# Editing a nanobody against an immunity 52 family protein

The target is an immunity 52 family protein from Gammaproteobacteria: MRFEDGGALVAAIPDVKPIVIRVIQLAVELWPELDWCVLAPKDHYLRTKVFKDRQTVGWVGFCPHVLRAGDFPSADQLIDIPKRGTLIVSCPQVMDEGKRADVQRVAEIDIKLAELGYLPLFMN

The starting nanobody, numbered sequentially like the target: DVQLQESGGGLVQAGGSLRLSCAASGSTLSINLGGWWRQAPGKEREFVARIIYLGFTKLADSVKGRFTISIDSAENTLALQMNRLKPEDTAVYYCFAFARGKYWGQGTQVTVSS

In silico complex, binder last:
Amino acid sequence: MRFEDGGALVAAIPDVKPIVIRVIQLAVELWPELDWCVLAPKDHYLRTKVFKDRQTVGWVGFCPHVLRAGDFPSADQLIDIPKRGTLIVSCPQVMDEGKRADVQRVAEIDIKLAELGYLPLFMN
Amino acid sequence: DVQLQESGGGLVQAGGSLRLSCAASGSTLSINLGGWWRQAPGKEREFVARIIYLGFTKLADSVKGRFTISIDSAENTLALQMNRLKPEDTAVYYCFAFARGKYWGQGTQVTVSS
Repeated sequence: MRFEDGGALVAAIPDVKPIVIRVIQLAVELWPELDWCVLAPKDHYLRTKVFKDRQTVGWVGFCPHVLRAGDFPSADQLIDIPKRGTLIVSCPQVMDEGKRADVQRVAEIDIKLAELGYLPLFMN
Repeated sequence: DVQLQESGGGLVQAGGSLRLSCAASGSTLSINLGGWWRQAPGKEREFVARIIYLGFTKLADSVKGRFTISIDSAENTLALQMNRLKPEDTAVYYCFAFARGKYWGQGTQVTVSS
């Protein structure tokens, strides 16, 4: 799942974060075969990913593994999805791929996921 | 199979400088994430520095302000500039890279005499 013209339009919507979290959570719960689901700015996929041929956590991403909060100090939230994995909220607001702090936060989460072996190759 | 090759190690007096380089053997490897770890005799391997191709860096507290890590995407090489070296920096320095998989170099000795 991606959005064009960055996160500026989505960021203007009050309380959009709980809505995005709930939508992704429902998608993960309704589709048992879903291995990875992420919401991120389009330009993040093109220009700001650490690993060009792997997935990314983006702003809000689903990881099919149980995660420990101590491993992810840069994450805003880790939300357990029982029997499925963890929903990761990387930034407290909508990720802005033009903002170095947001990109760095996502990068550090992606690096740690990759170190754990939890960041899959981007197969398509 | 891809291997990383370190160079630039050696003997230097305290306060001196060394520049380590790391290159993929026999081919060009696109380095997305690269770094340096070191191991002193009788100690566990410890983190020194890492960089991603976007320019974000992290350094261990013990080397902050003295070491600089860089990546040359065109040459596909990783470099560690080590300034104001101390005897405590004496170790074997290992390059690592994370691309499609994890790769480690064989190590280069850095010896800092007092």

All structures, and all verdicts on whether binding rises, falls or holds, are computed rather than measured.

## Leucine 29 to glutamate, phenylalanine 98 to tryptophan

In the nanobody, Leu29 (CDR1) has no stable target contact, while Phe98 (CDR3) rests against the target's Phe51 and Ala114. Are these edits a good or bad idea for binding?

Prediction: A good idea; affinity rises, and this mutant becomes the current lead. Glu29 makes no lasting contact either, but Trp98 keeps the old partners and also reaches the target's Glu115. The broader ring may help, though the edits' contributions cannot be separated.

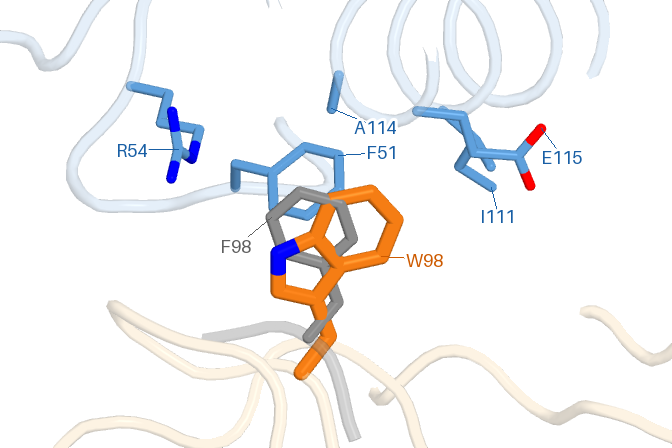
Phenylalanine 98 (gray) to tryptophan (orange), with the target's Phe51, Ala114 and Glu115 among the residues in blue. Each close-up shows one of several predicted models, with close polar atoms joined by dashes; only those that persist from model to model count as bonds in the text.

## Tyrosine 53 to histidine

Tyr53 in CDR2 hydrogen-bonds to the backbone of the target's Lys49 and lies against Lys52. True or false: compared with the current lead, histidine changes binding very little.

Prediction: False; binding improves, and the edit is kept. His53 hydrogen-bonds to the target backbone at both Lys49 and Val50 and packs against Val50, which the nanobody's Asn32 stops touching. A compact polar ring may fit this loop's backbone better.

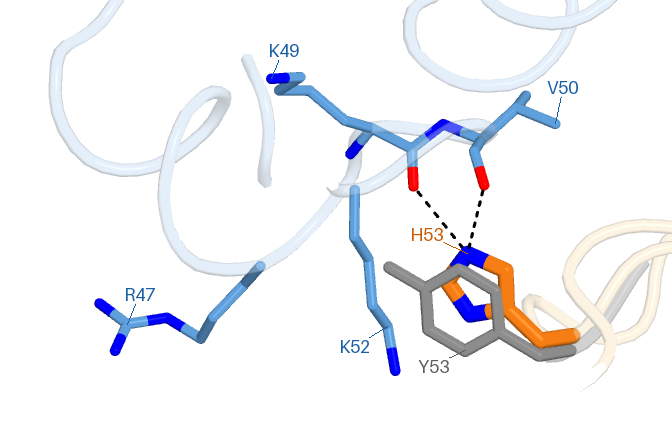
Tyrosine 53 to histidine, beside the target's Lys49, Val50 and Lys52.

## Phenylalanine 56 to threonine

Phe56 in CDR2 lies across Arg100, Val103 and Gln104 of a target helix. Is threonine expected to enhance or reduce affinity?

Prediction: It is expected to reduce it, so Phe56 stays. Thr56 only grazes the target's Gln104. Its short side chain probably cannot cover the surface that the ring does.

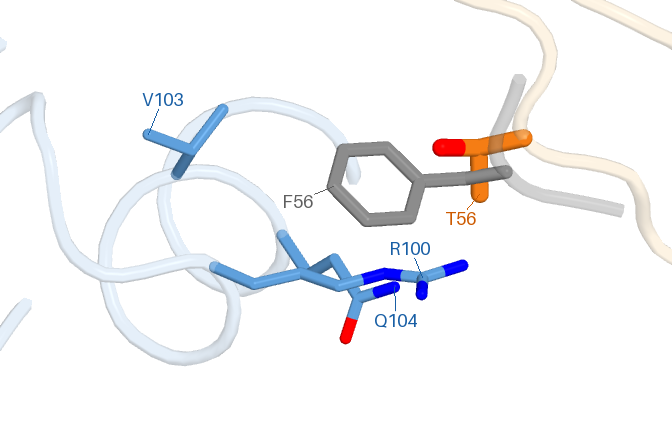
Phenylalanine 56 to threonine, near the target's Arg100, Val103 and Gln104.

## Phenylalanine 56 to proline

Proline replaces the same ring over the target's Arg100, Val103 and Gln104. Good idea or bad?

Prediction: Bad; binding drops sharply, and the edit is discarded. No reliable bound arrangement emerges. Proline has little reach and restricts the backbone, so it may both remove packing and distort CDR2.

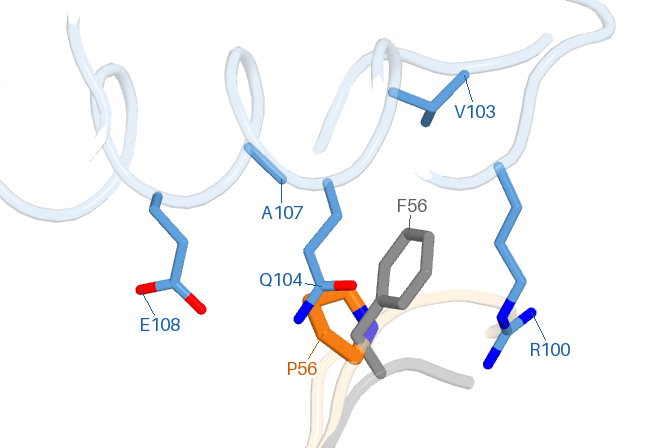
Phenylalanine 56 to proline, overlaid on the earlier design's pose near the target's Arg100, Val103 and Gln104.

## Phenylalanine 56 to arginine

Here a long, charged side chain replaces Phe56 on that target helix. True or false: binding hardly changes.

Prediction: False; binding deteriorates greatly, and the current lead stands. The mutant's placement is uncertain. Arginine gives up the hydrophobic ring, and its positive charge may be repelled by the target's Arg100.

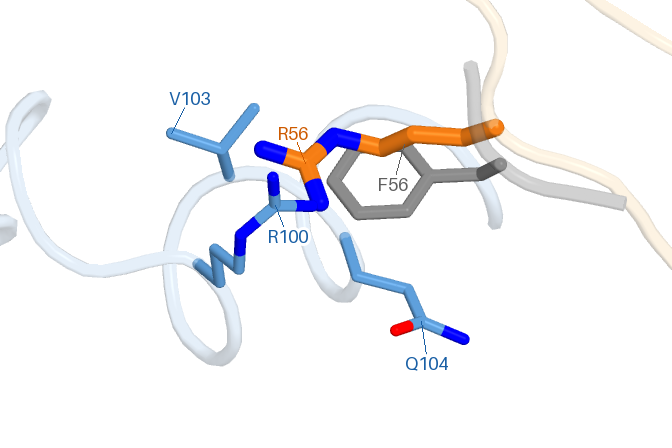
Phenylalanine 56 to arginine, with the target's Arg100, Val103 and Gln104.

## Leucine 33 to tryptophan, isoleucine 52 to tryptophan

Leu33 in CDR1 touches the target's Ile111, and Ile52 in CDR2 touches its Val50. Should these edits be affinity-enhancing or affinity-reducing?

Prediction: Strongly reducing, and neither is kept. The model finds no convincing way to seat this mutant. The bulky rings may crowd the interface, but either edit alone could be responsible.

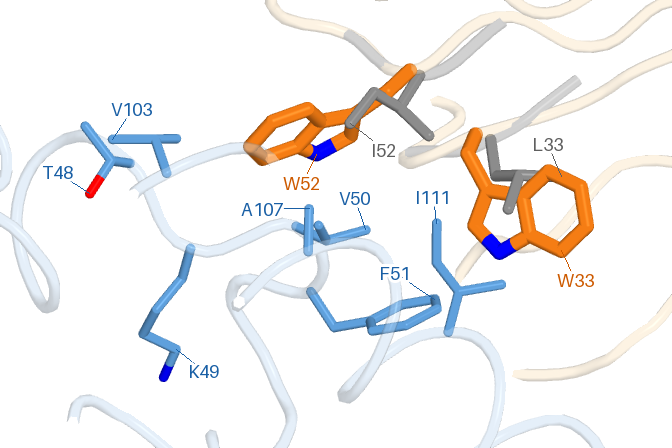
Leucine 33 and isoleucine 52 to tryptophan, around the target's Val50, Phe51 and Ile111.

## Arginine 50 to proline

The nanobody's Arg50, in CDR2, forms a salt bridge with the target's Glu108. Is proline a good idea here?

Prediction: A bad idea; binding falls steeply, so Arg50 remains. No dependable complex is found. Proline removes the long, charged side chain and a backbone hydrogen-bond donor, possibly disturbing the strand that supports CDR2.

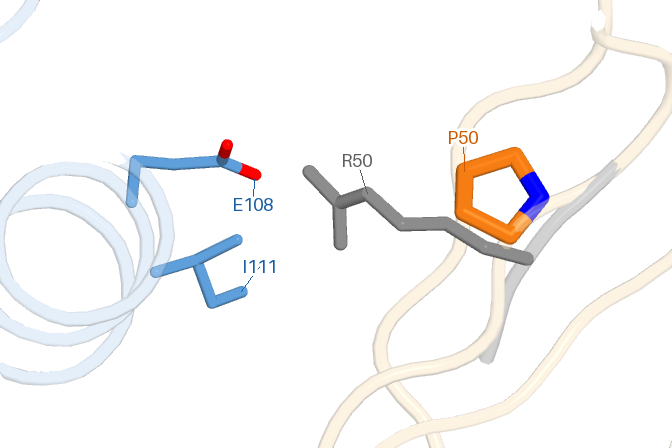
Arginine 50 to proline, overlaid on the earlier design's pose beside the target's Glu108 and Ile111.

## Tryptophan 98 to tyrosine

Trp98 spans the target's Phe51, Ala114 and Glu115. True or false: exchanging it for tyrosine makes little difference.

Prediction: False; binding weakens, and Trp98 is retained. Tyr98 still meets the target's Phe51 and Ala114 and hydrogen-bonds to the Ala114 backbone, but loses Glu115. Elsewhere, the nanobody's Leu33 reaches the target's Phe51, and the nanobody's Arg100 gains a backbone hydrogen bond with the target's Arg54. These additions apparently do not replace tryptophan's wider coverage.

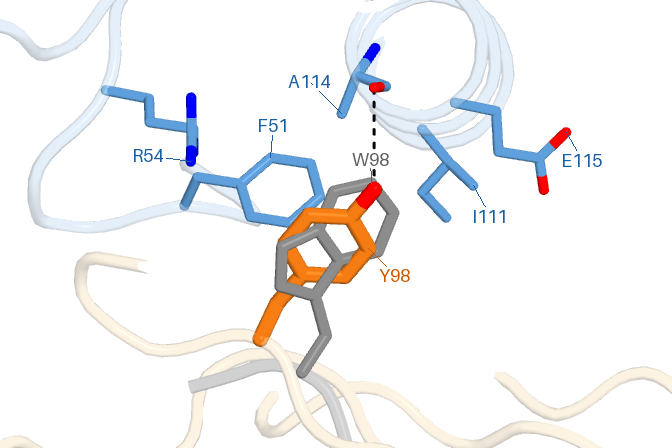
Tryptophan 98 to tyrosine, among the target's Phe51, Arg54, Ala114 and Glu115.

## Leucine 33 to aspartate, histidine 53 to glutamine

Leu33 contacts the target's Ile111, while His53 hydrogen-bonds to its Lys49 and Val50 backbone and leans on Val50. Is this pair expected to raise or lower affinity?

Prediction: To lower it greatly, and both edits are dropped. No trustworthy binding mode appears. Aspartate would put a charge against a hydrophobic residue, and flexible glutamine may hold the target loop less well than histidine. Their separate effects are unknown.

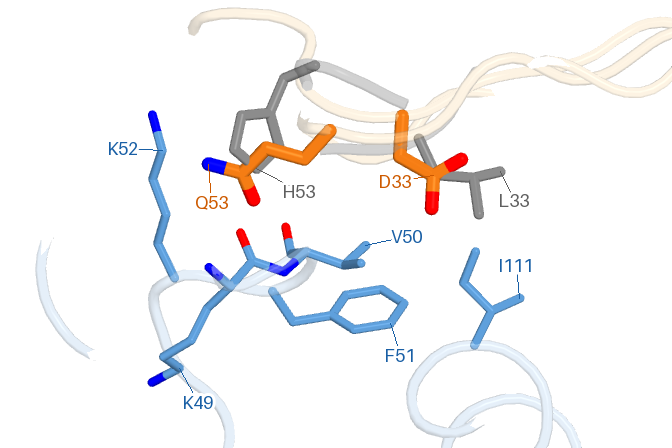
Leucine 33 to aspartate and histidine 53 to glutamine, overlaid on the earlier design's pose near the target's Lys49, Val50 and Ile111.

## Asparagine 32 to serine, tryptophan 98 to tyrosine

Asn32 in CDR1 and Trp98 both touch the target's Phe51, and Trp98 extends to Ala114 and Glu115. Good idea or bad to shrink both?

Prediction: Bad; binding drops, leaving the current lead in place. Ser32 only brushes the target's Val50, Phe51 and Lys52. Tyr98 keeps Phe51 and hydrogen-bonds to the target's Arg54, but loses Ala114 and Glu115. The nanobody's Leu33 gains Phe51, while its Arg50 loses the salt bridge. Tyrosine is already unfavorable alone, so serine's share is unclear.

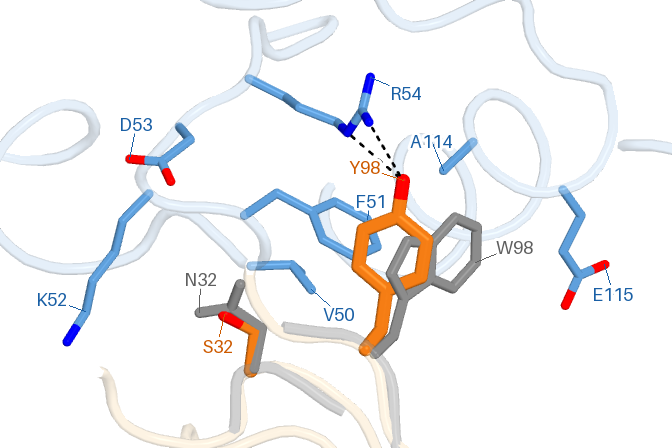
Asparagine 32 to serine and tryptophan 98 to tyrosine, near the target's Phe51, Arg54 and Ala114.

## Asparagine 32 to leucine

Asn32 sits against the target's Phe51. True or false: leucine, similar in size but nonpolar, leaves binding much the same.

Prediction: False; binding worsens, so Asn32 stays. Leu32 also packs against Phe51, and the contacts do not explain the loss. The polar amide may simply suit the edge of this charged target loop better.

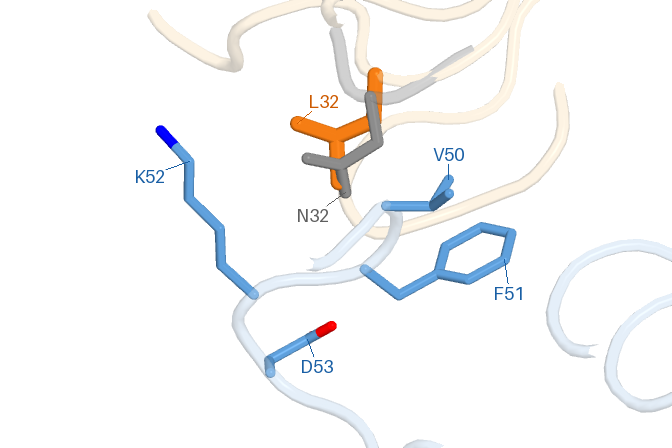
Asparagine 32 to leucine, beside the target's Val50, Phe51, Lys52 and Asp53.

## Isoleucine 52 to threonine

The nanobody's Ile52 rests on the target's Val50. Is the smaller, more polar threonine expected to enhance or reduce affinity?

Prediction: It is expected to enhance it greatly, and this mutant becomes the current lead. Thr52 still touches Val50, but its neighbors' contacts change. The nanobody's Ser30 now hydrogen-bonds to the target's Lys52, and its Asn32 to that lysine's backbone. Its Arg50 trades the Glu108 salt bridge for packing against the target's Ile111. Less bulk at position 52 may let CDR1 settle more closely onto the target loop.

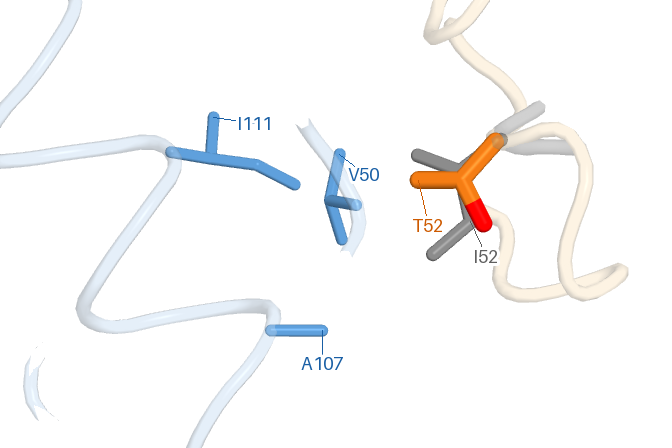
Isoleucine 52 to threonine, with the target's Val50, Ala107 and Ile111.

## Phenylalanine 56 to leucine

In the current lead, Phe56 covers the target's Arg100, Val103, Gln104 and Ala107. Is leucine a good or bad idea?

Prediction: A bad idea; binding declines, and the edit is set aside. Leu56 holds only the target's Arg100 and Val103, although the nanobody's Asn32 and Leu33 pick up the target's Val50 and Phe51, respectively. Hydrophobicity alone seems insufficient without the ring's flat expanse.

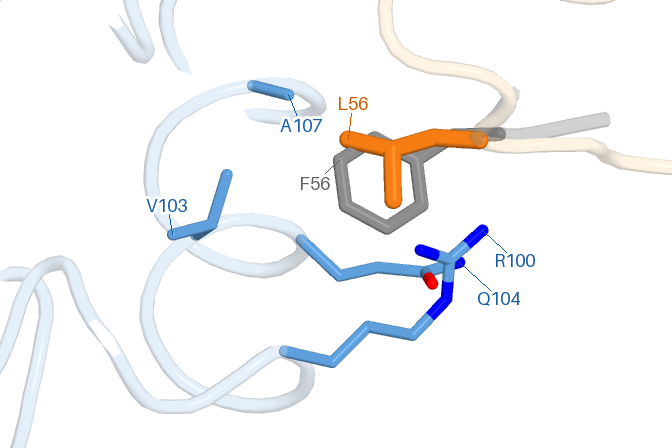
Phenylalanine 56 to leucine, against the target's Arg100, Val103, Gln104 and Ala107.

## Phenylalanine 56 to tyrosine

This edit adds a hydroxyl to the ring covering the target's Arg100, Val103, Gln104 and Ala107. True or false: binding changes very little.

Prediction: False; binding deteriorates, and Phe56 is kept. Tyr56 loses the target's Ala107, and the nanobody's Leu54 loses the target's Val50. The hydroxyl finds no hydrogen-bond partner on the target and may push the ring out of its best position.

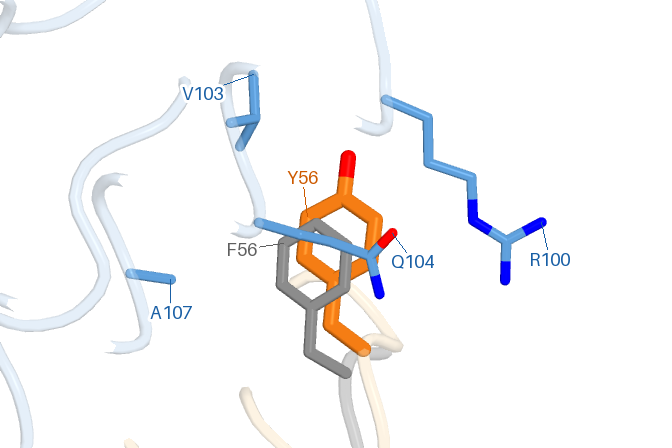
Phenylalanine 56 to tyrosine, alongside the target's Arg100, Val103, Gln104 and Ala107.

## Arginine 50 to isoleucine

The nanobody's Arg50 now lies against the target's Ile111. Should hydrophobic isoleucine enhance or reduce affinity?

Prediction: It should reduce it sharply, so the edit is rejected. Ile50 makes no lasting target contact, and the nanobody's Ser30 loses its hydrogen bond to the target's Lys52. Added packing by Asn32 and Leu33 on the target's Val50 and Phe51 does not compensate. Arginine's reach probably matters even without a salt bridge.

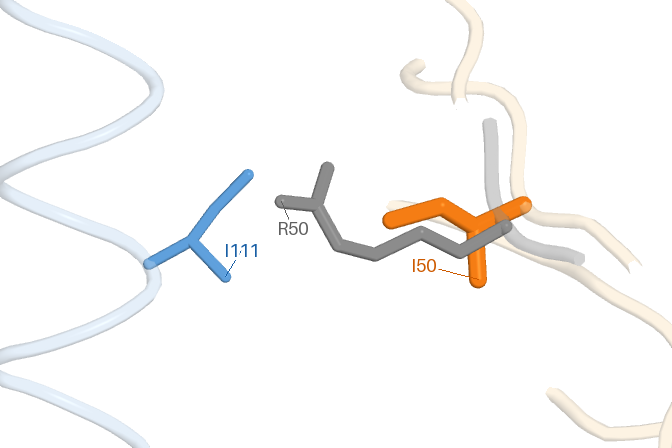
Arginine 50 to isoleucine, near the target's Ile111.

## Phenylalanine 56 to glutamine, tryptophan 98 to leucine

Phe56 covers the target helix from Arg100 to Ala107, and Trp98 meets the target's Phe51, Ala114 and Glu115. Good idea or bad to replace both rings?

Prediction: Bad; binding plunges, and the current lead is unchanged. Gln56 merely skims the target's Val50, Val103 and Ala107, while Leu98 keeps only Phe51. The nanobody's Leu33 gains Phe51, but its Ser30 and Leu54 lose the target's Lys52 and Val50, respectively. Thinner packing at both sites is a likely cause, though neither edit is isolated.

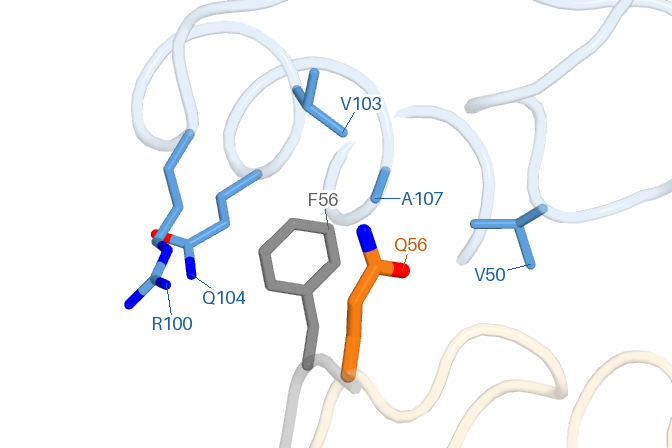
Phenylalanine 56 to glutamine, near the target's Val50, Val103 and Ala107.

## Leucine 33 to phenylalanine

Leu33 nestles against the target's Ile111. True or false: phenylalanine here has little effect on binding.

Prediction: False; binding weakens, so Leu33 remains. Phe33 touches the target's Phe51 as well as Ile111. The nanobody's Ser30 and Asn32 add packing on the target's Lys52 and Val50, and its Arg50 regains the Glu108 salt bridge. These gains leave the decline unexplained, though the larger ring may strain the fit.

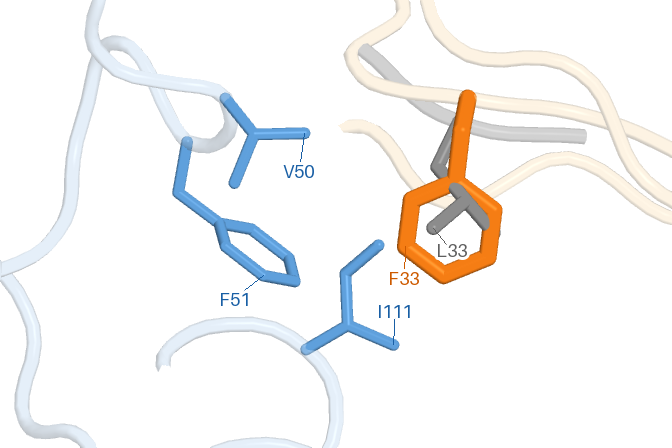
Leucine 33 to phenylalanine, among the target's Val50, Phe51 and Ile111.

## What this target wants from a binder

The best design carries leucine 29 to glutamate, isoleucine 52 to threonine, tyrosine 53 to histidine and phenylalanine 98 to tryptophan: DVQLQESGGGLVQAGGSLRLSCAASGSTESINLGGWWRQAPGKEREFVARITHLGFTKLADSVKGRFTISIDSAENTLALQMNRLKPEDTAVYYCFAWARGKYWGQGTQVTVSS

It is predicted to bind far better than the starting nanobody, with a confidently modelled interface.

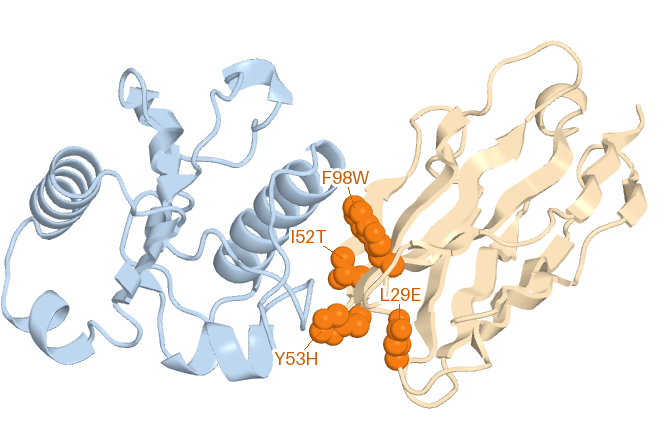
The final complex, with the target pale blue, the nanobody pale orange and the side chains that differ from the start as orange spheres.

The predictions favor broad aromatic side chains at two nanobody positions. Phe56 covers the target's Arg100, Val103, Gln104 and Ala107, and outperforms every replacement tried. Trp98 spans the target's Phe51, Ala114 and Glu115, and outperforms tyrosine.

Along the target loop from Lys49 to Lys52, they favor compact, polar residues: Thr52 against Val50, His53 bonding to the backbone, and Ser30 and Asn32 bonding to Lys52. Against the target's Ile111, they favor the nanobody's long Arg50 and medium-sized, hydrophobic Leu33. The nanobody's Leu54, on the target's Thr48 and Val50, and its Arg100, paired with the target's Asp53, also line the interface but are never varied.

The predictions argue against proline at nanobody positions 50 and 56, shortening Arg50, making position 56 smaller or more polar, and putting leucine at 32 or extra bulk at 33. Extra contacts alone are a poor guide: the largest predicted gain comes from a smaller side chain, even as a salt bridge is lost.